The target is a DNA-binding transcriptional regulator with an XRE-family HTH domain, from Eubacteriales.

Target sequence: MSLKSAFSTQILHARSERRLTQAQVAEAVCISVRWYQKIEKGIALPSSEILLRLILFLQLDVEVFREEVGLRVPVHGGQRDPRTL

Starting minibinder sequence: SLGEPLDEEEMLEVMRIAILLLAELREEFPGVPAETTLEFIVMRLQDYPTDEPRVRREAQEMIREYLAAQ

The two are predicted to dock like this:
Amino acid sequence: MSLKSAFSTQILHARSERRLTQAQVAEAVCISVRWYQKIEKGIALPSSEILLRLILFLQLDVEVFREEVGLRVPVHGGQRDPRTL
Amino acid sequence: SLGEPLDEEEMLEVMRIAILLLAELREEFPGVPAETTLEFIVMRLQDYPTDEPRVRREAQEMIREYLAAQ
């Protein structure tokens, strides 16, 4: 899964969990609702600045993006997870 | 074009730095809530998006100040 798709999924879930509208999130991170909607649909990637604002505002768990950014997923019990190879 | 757009490459690097530093600083300071550690890292990345050594150093300083205030 690409970072764009994974990020869109996570911001959608986090916004829904907090019961926020797309307009409320867009306002909080200082972008247009239209631009936010493209990011949430997985059509666009935000800039680094907006990425970081979304992570903080929505309290995203960045560890979920390890594979998408090319990092290893920690192994458990001495058995390797295929995704860490 | 030979690769991904510059904004996408920076996004990947910024996220990579956030993930790696979070894992490192959680191990160094296990008594600090993960969300507090992440907040300090992200605050430094906002000013220094790809400067990992500086982000690490300044986030460590913020964590130490947080612990001293407890």

All structures and changes in binding described here are predictions, not measurements.

The M15→V/R16→W variant is predicted to bind far more weakly than the starting design, which remains the template. Binder M15 lies against a hydrophobic patch of target F7, L51, I55, V62, F65 and V69, while its neighbour R16 hydrogen-bonds to the backbone of target V69. Valine may be too short for the patch, and tryptophan may forfeit the bond, but the variant cannot be placed reliably enough to tell.

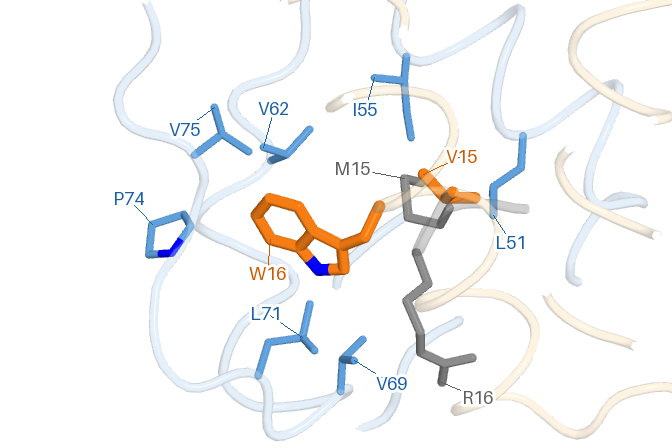
M15→V/R16→W, with old side chains in gray, new ones in orange and target residues, including I55, V62 and V69, in blue. Each close-up shows one of several predicted models, with close polar atoms joined by dashes; only those that persist from model to model count as bonds in the text.

Should the binder carry L12→I/E39→V, its predicted affinity rises, and this variant becomes the template. On helix 1, I12 keeps leucine's contacts with target L3 and V69. On helix 2, V39 only grazes target L56, against which the glutamate packed. Elsewhere, binder L6 gains a backbone hydrogen bond to target P46, and binder E10 loses its bond to target S48. Removing a charge beside a leucine may help, though neither swap is isolated.

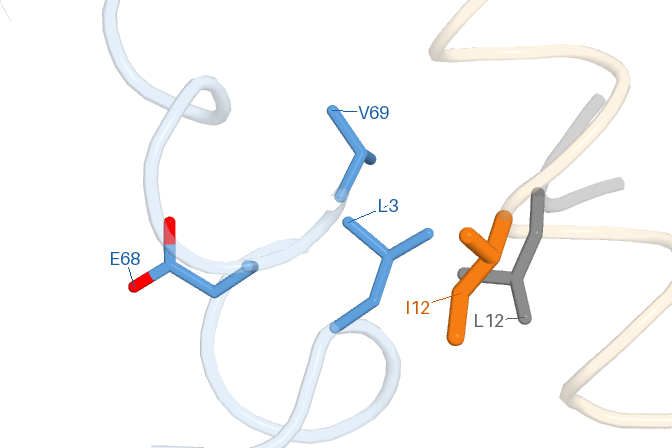
L12→I beside target L3, E68 and V69.

Introducing I19→Y/A23→E is expected to lower binding sharply. Binder Y19 retains isoleucine's contacts with target V62, F65, R66 and L71 and adds a hydrogen bond to the V62 backbone. Binder E23, replacing a barely engaged alanine, forms a salt bridge with target R66 but approaches the like charge of target E63. The binder shifts, suggesting that bulk, repulsion or both outweigh the new bonds.

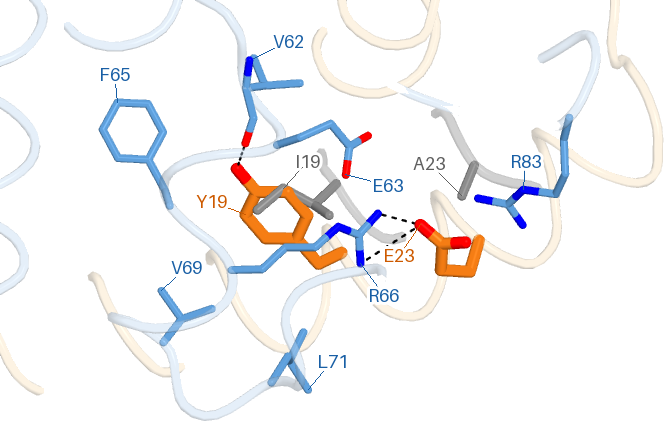
I19→Y/A23→E beside target V62, E63, F65 and R66.

M11→I/R16→F gives a much worse binder in the prediction. Template M11 rests on target L3, F7 and L51, and R16 on target V69 and L71. No dependable arrangement emerges for the variant, so it is only an inference that these sites prefer long, flexible side chains to branched or aromatic ones.

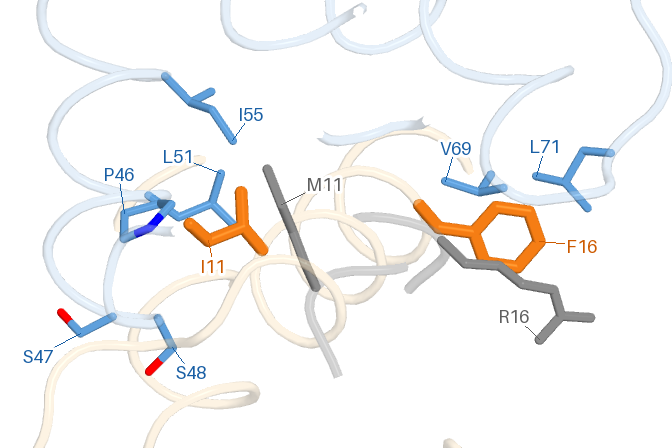
M11→I/R16→F laid onto the template's pose, with target P46, L51, V69 and L71.

The P5→E/L6→M variant is predicted to bind on par with the template, which is kept. Both binder loop positions disengage, giving up the light touch of P5 and the contacts of L6 with target P46, S47 and S48. Either this loop contributes little, or new packing of binder E8 and M11 against target L45 compensates.

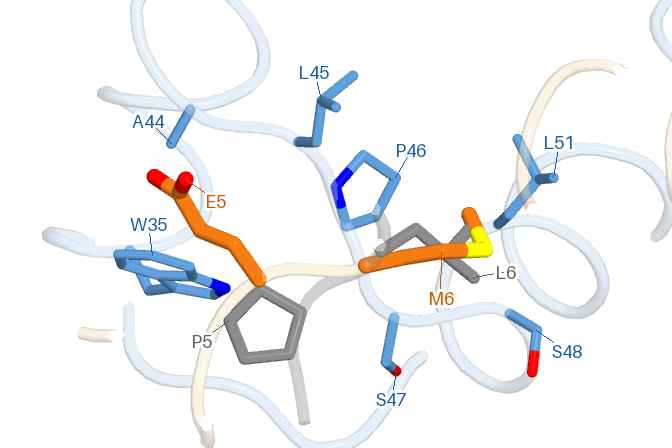
P5→E/L6→M near target W35, P46, S47 and S48.

With L45→M in the binder, computed affinity rises, and the swap is carried forward. Both side chains meet target L52 from helix 2. Binder L22 and V39 now engage target E63 and L56, respectively, while binder V14 leaves target L52. Flexible methionine may let the helices settle more favorably while keeping this site nonpolar.

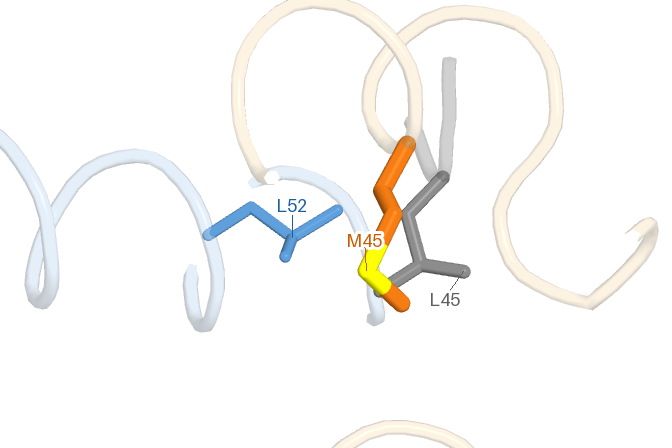
L45→M beside target L52.

Introducing I12→T is expected to leave binding intact, and the template keeps I12. Threonine holds on to target V69 but no longer reaches target L3, and binder E8 loses its bond to the L3 backbone. Position 12 apparently tolerates a smaller, more polar branched residue.

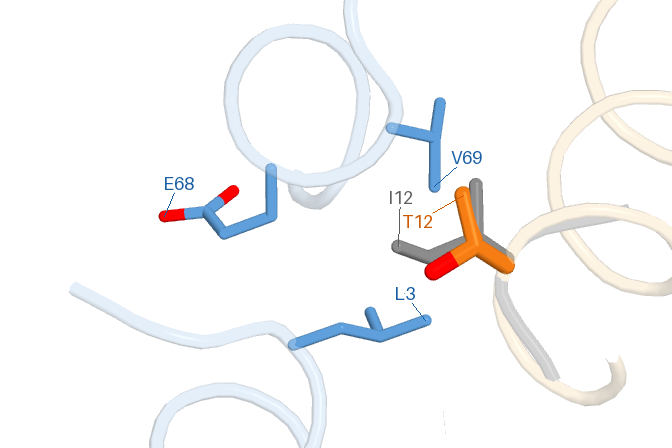
I12→T beside target L3, E68 and V69.

L6→F/V42→N yields a far worse predicted binder. F6 abandons leucine's contacts with the target loop from P46 to S48. N42 exchanges valine's packing against target L52 and L56 for a hydrogen bond to target E49. Since the L6→M variant sheds the same loop contacts at no evident cost, the polar residue at 42 is the likelier cause, although it is not tested alone.

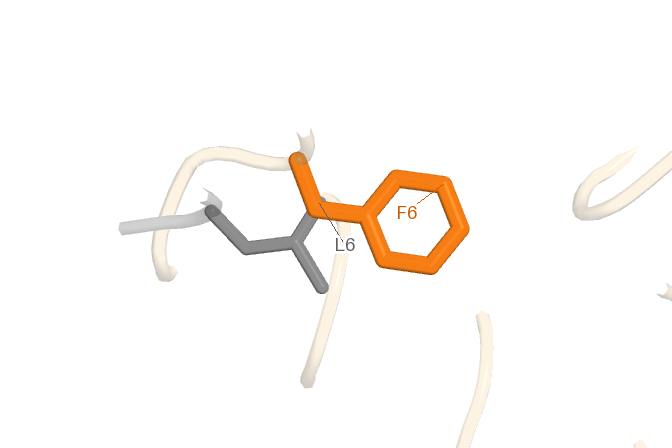
L6→F, with the old binder laid onto the new pose and no target residue close enough to draw.

The D7→V/E8→Y variant is modelled as binding much more weakly than the template. Binder position 7 only brushes target L45 before and after. Binder E8 hydrogen-bonds to the backbone of target L3 and K4, whereas Y8 bonds to and packs against L3 alone. A carboxylate may better suit the start of this target helix, but the contacts do not clearly explain so large a loss.

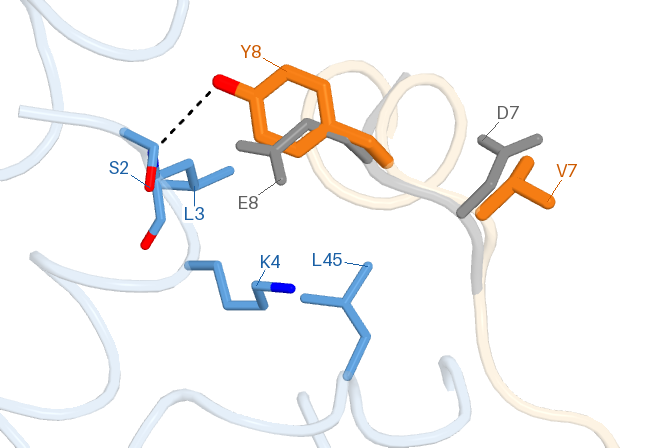
D7→V/E8→Y near target S2, L3, K4 and L45.

Should the binder carry E35→Q, its predicted affinity holds steady, and the template is unchanged. The helix 2 glutamate has no lasting partner, whereas glutamine rests against target Q59. This added polar contact seems to be worth little.

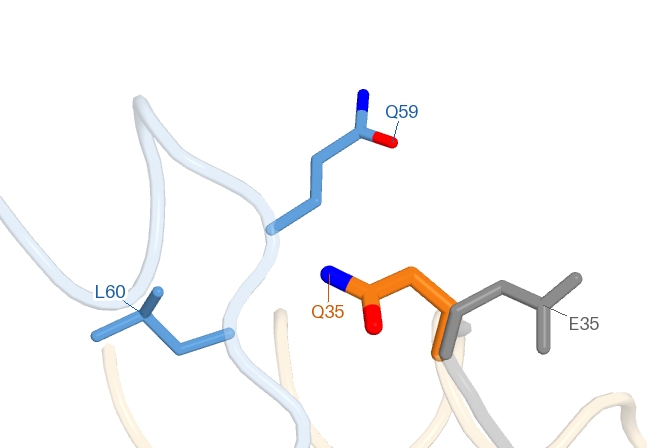
E35→Q beside target Q59 and L60.

Introducing E4→I/I12→H lowers computed binding greatly. In the binder loop, I4 loses glutamate's faint contact with target S47. H12 keeps target L3 but loses V69, the reverse of the tolerated threonine. Target V69 may therefore be the more important partner for position 12, though the loop swap could share the blame.

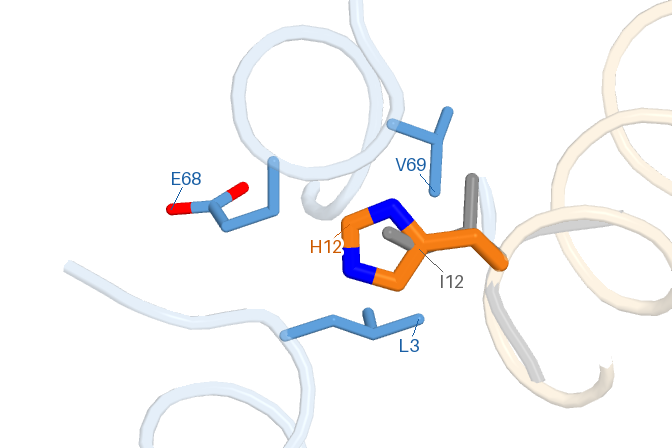
I12→H beside target L3, E68 and V69.

E4→L/R16→L makes for a far poorer binder in the prediction, with no trustworthy placement on the target. Template E4 scarcely reaches target S47, whereas R16 lies along target V69 and L71 and donates a hydrogen bond that a leucine side chain cannot. Tryptophan, phenylalanine and leucine at 16 all accompany the same collapse, which implicates the loss of arginine even though each comes with another swap.

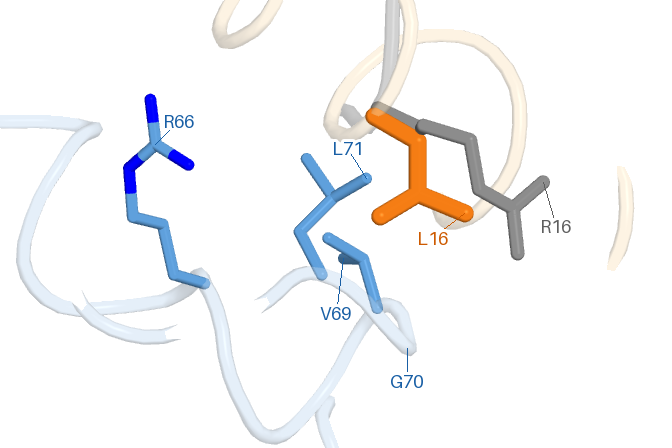
R16→L laid onto the template's pose, with target R66, V69, G70 and L71.

The L2→A variant is expected to match the template in binding and is not adopted. Binder position 2 keeps its hydrogen bond to target S47, and alanine also touches target I50. The bond uses the binder's backbone, which probably explains why the side chain can shrink.

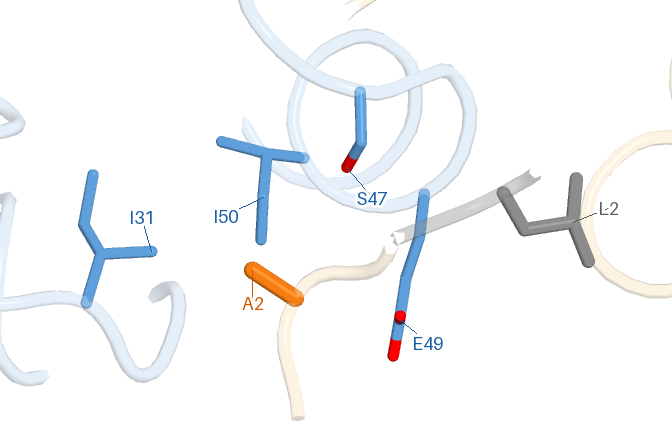
L2→A near target S47, E49 and I50, with the old binder laid onto the new pose.

When the binder carries E35→Q/Q46→I, its modelled affinity rises, and both swaps enter the template. Q35 again picks up target Q59. I46 keeps glutamine's contact with target L52 and adds target R53, while binder V14 returns to L52. Because E35→Q alone is neutral, the gain probably comes from isoleucine, whose hydrocarbon suits a leucine and the aliphatic stem of an arginine.

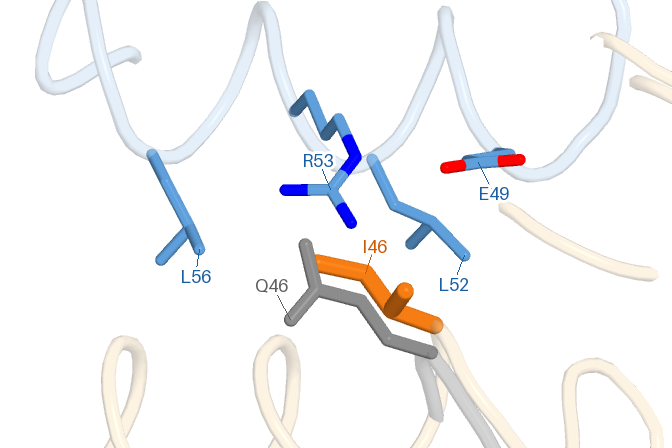
Q46→I beside target E49, L52, R53 and L56.

Introducing L6→Q/Q35→A leaves predicted binding about the same, so the template stands. Q6 loses the backbone bond to target P46 and the packing on S47 and S48, and A35 lets go of target Q59. Both positions again look dispensable, although a restored bond from binder E10 to target S48 may offset the losses.

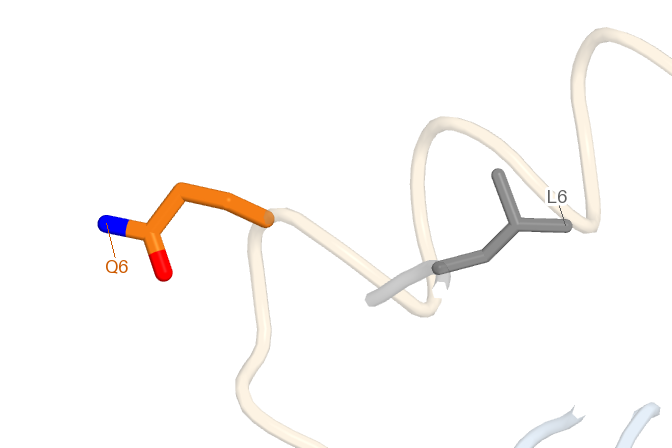
L6→Q, with the old binder laid onto the new pose and no target residue near enough to show.

D7→F/I46→Q gives a worse predicted binder and is set aside. F7, like aspartate, hardly touches target L45, while Q46 retains target L52 but loses R53. Binder L6 and E8 also lose bonds to the target backbone. The decline is consistent with a preference for isoleucine at 46, though F7 may contribute.

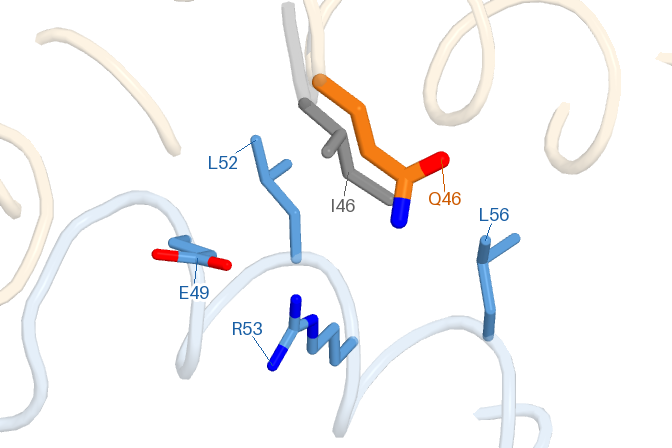
I46→Q beside target E49, L52, R53 and L56.

The best design of the series carries L12→I/E35→Q/E39→V/L45→M/Q46→I. It is predicted to bind far better than the starting design, through a confidently modelled interface.

Final sequence: SLGEPLDEEEMIEVMRIAILLLAELREEFPGVPAQTTLVFIVMRMIDYPTDEPRVRREAQEMIREYLAAQ

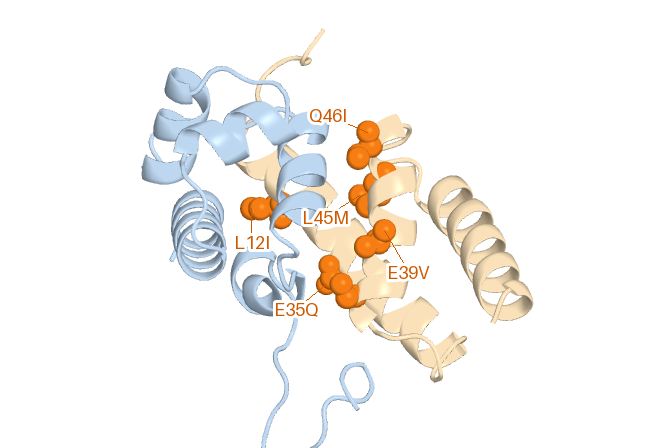
The final complex, with the target in pale blue, the binder in pale orange and side chains that differ from the start as orange spheres.

The predictions favor a binder that covers the target's hydrophobic surface with two helices. On helix 1, M11, I12, M15 and I19 supply nonpolar, nonaromatic side chains to target L3, F7, V62, F65 and V69, flanked by E8 and R16, which hydrogen-bond to the target backbone. On helix 2, nonpolar V39, V42, M45 and I46 suit the surface around target L52 and L56. Binder positions 2, 5, 6 and 35 appear more permissive.

The swaps to avoid, inferred from paired changes, are hydrophobic replacements for R16, branched residues in place of M11 or M15, histidine at 12, and polar amides at 42 or 46. The pairs I19→Y/A23→E and D7→V/E8→Y are also disfavored. In these models, a new hydrogen bond or salt bridge is no assurance of stronger binding when the surrounding fit is disturbed.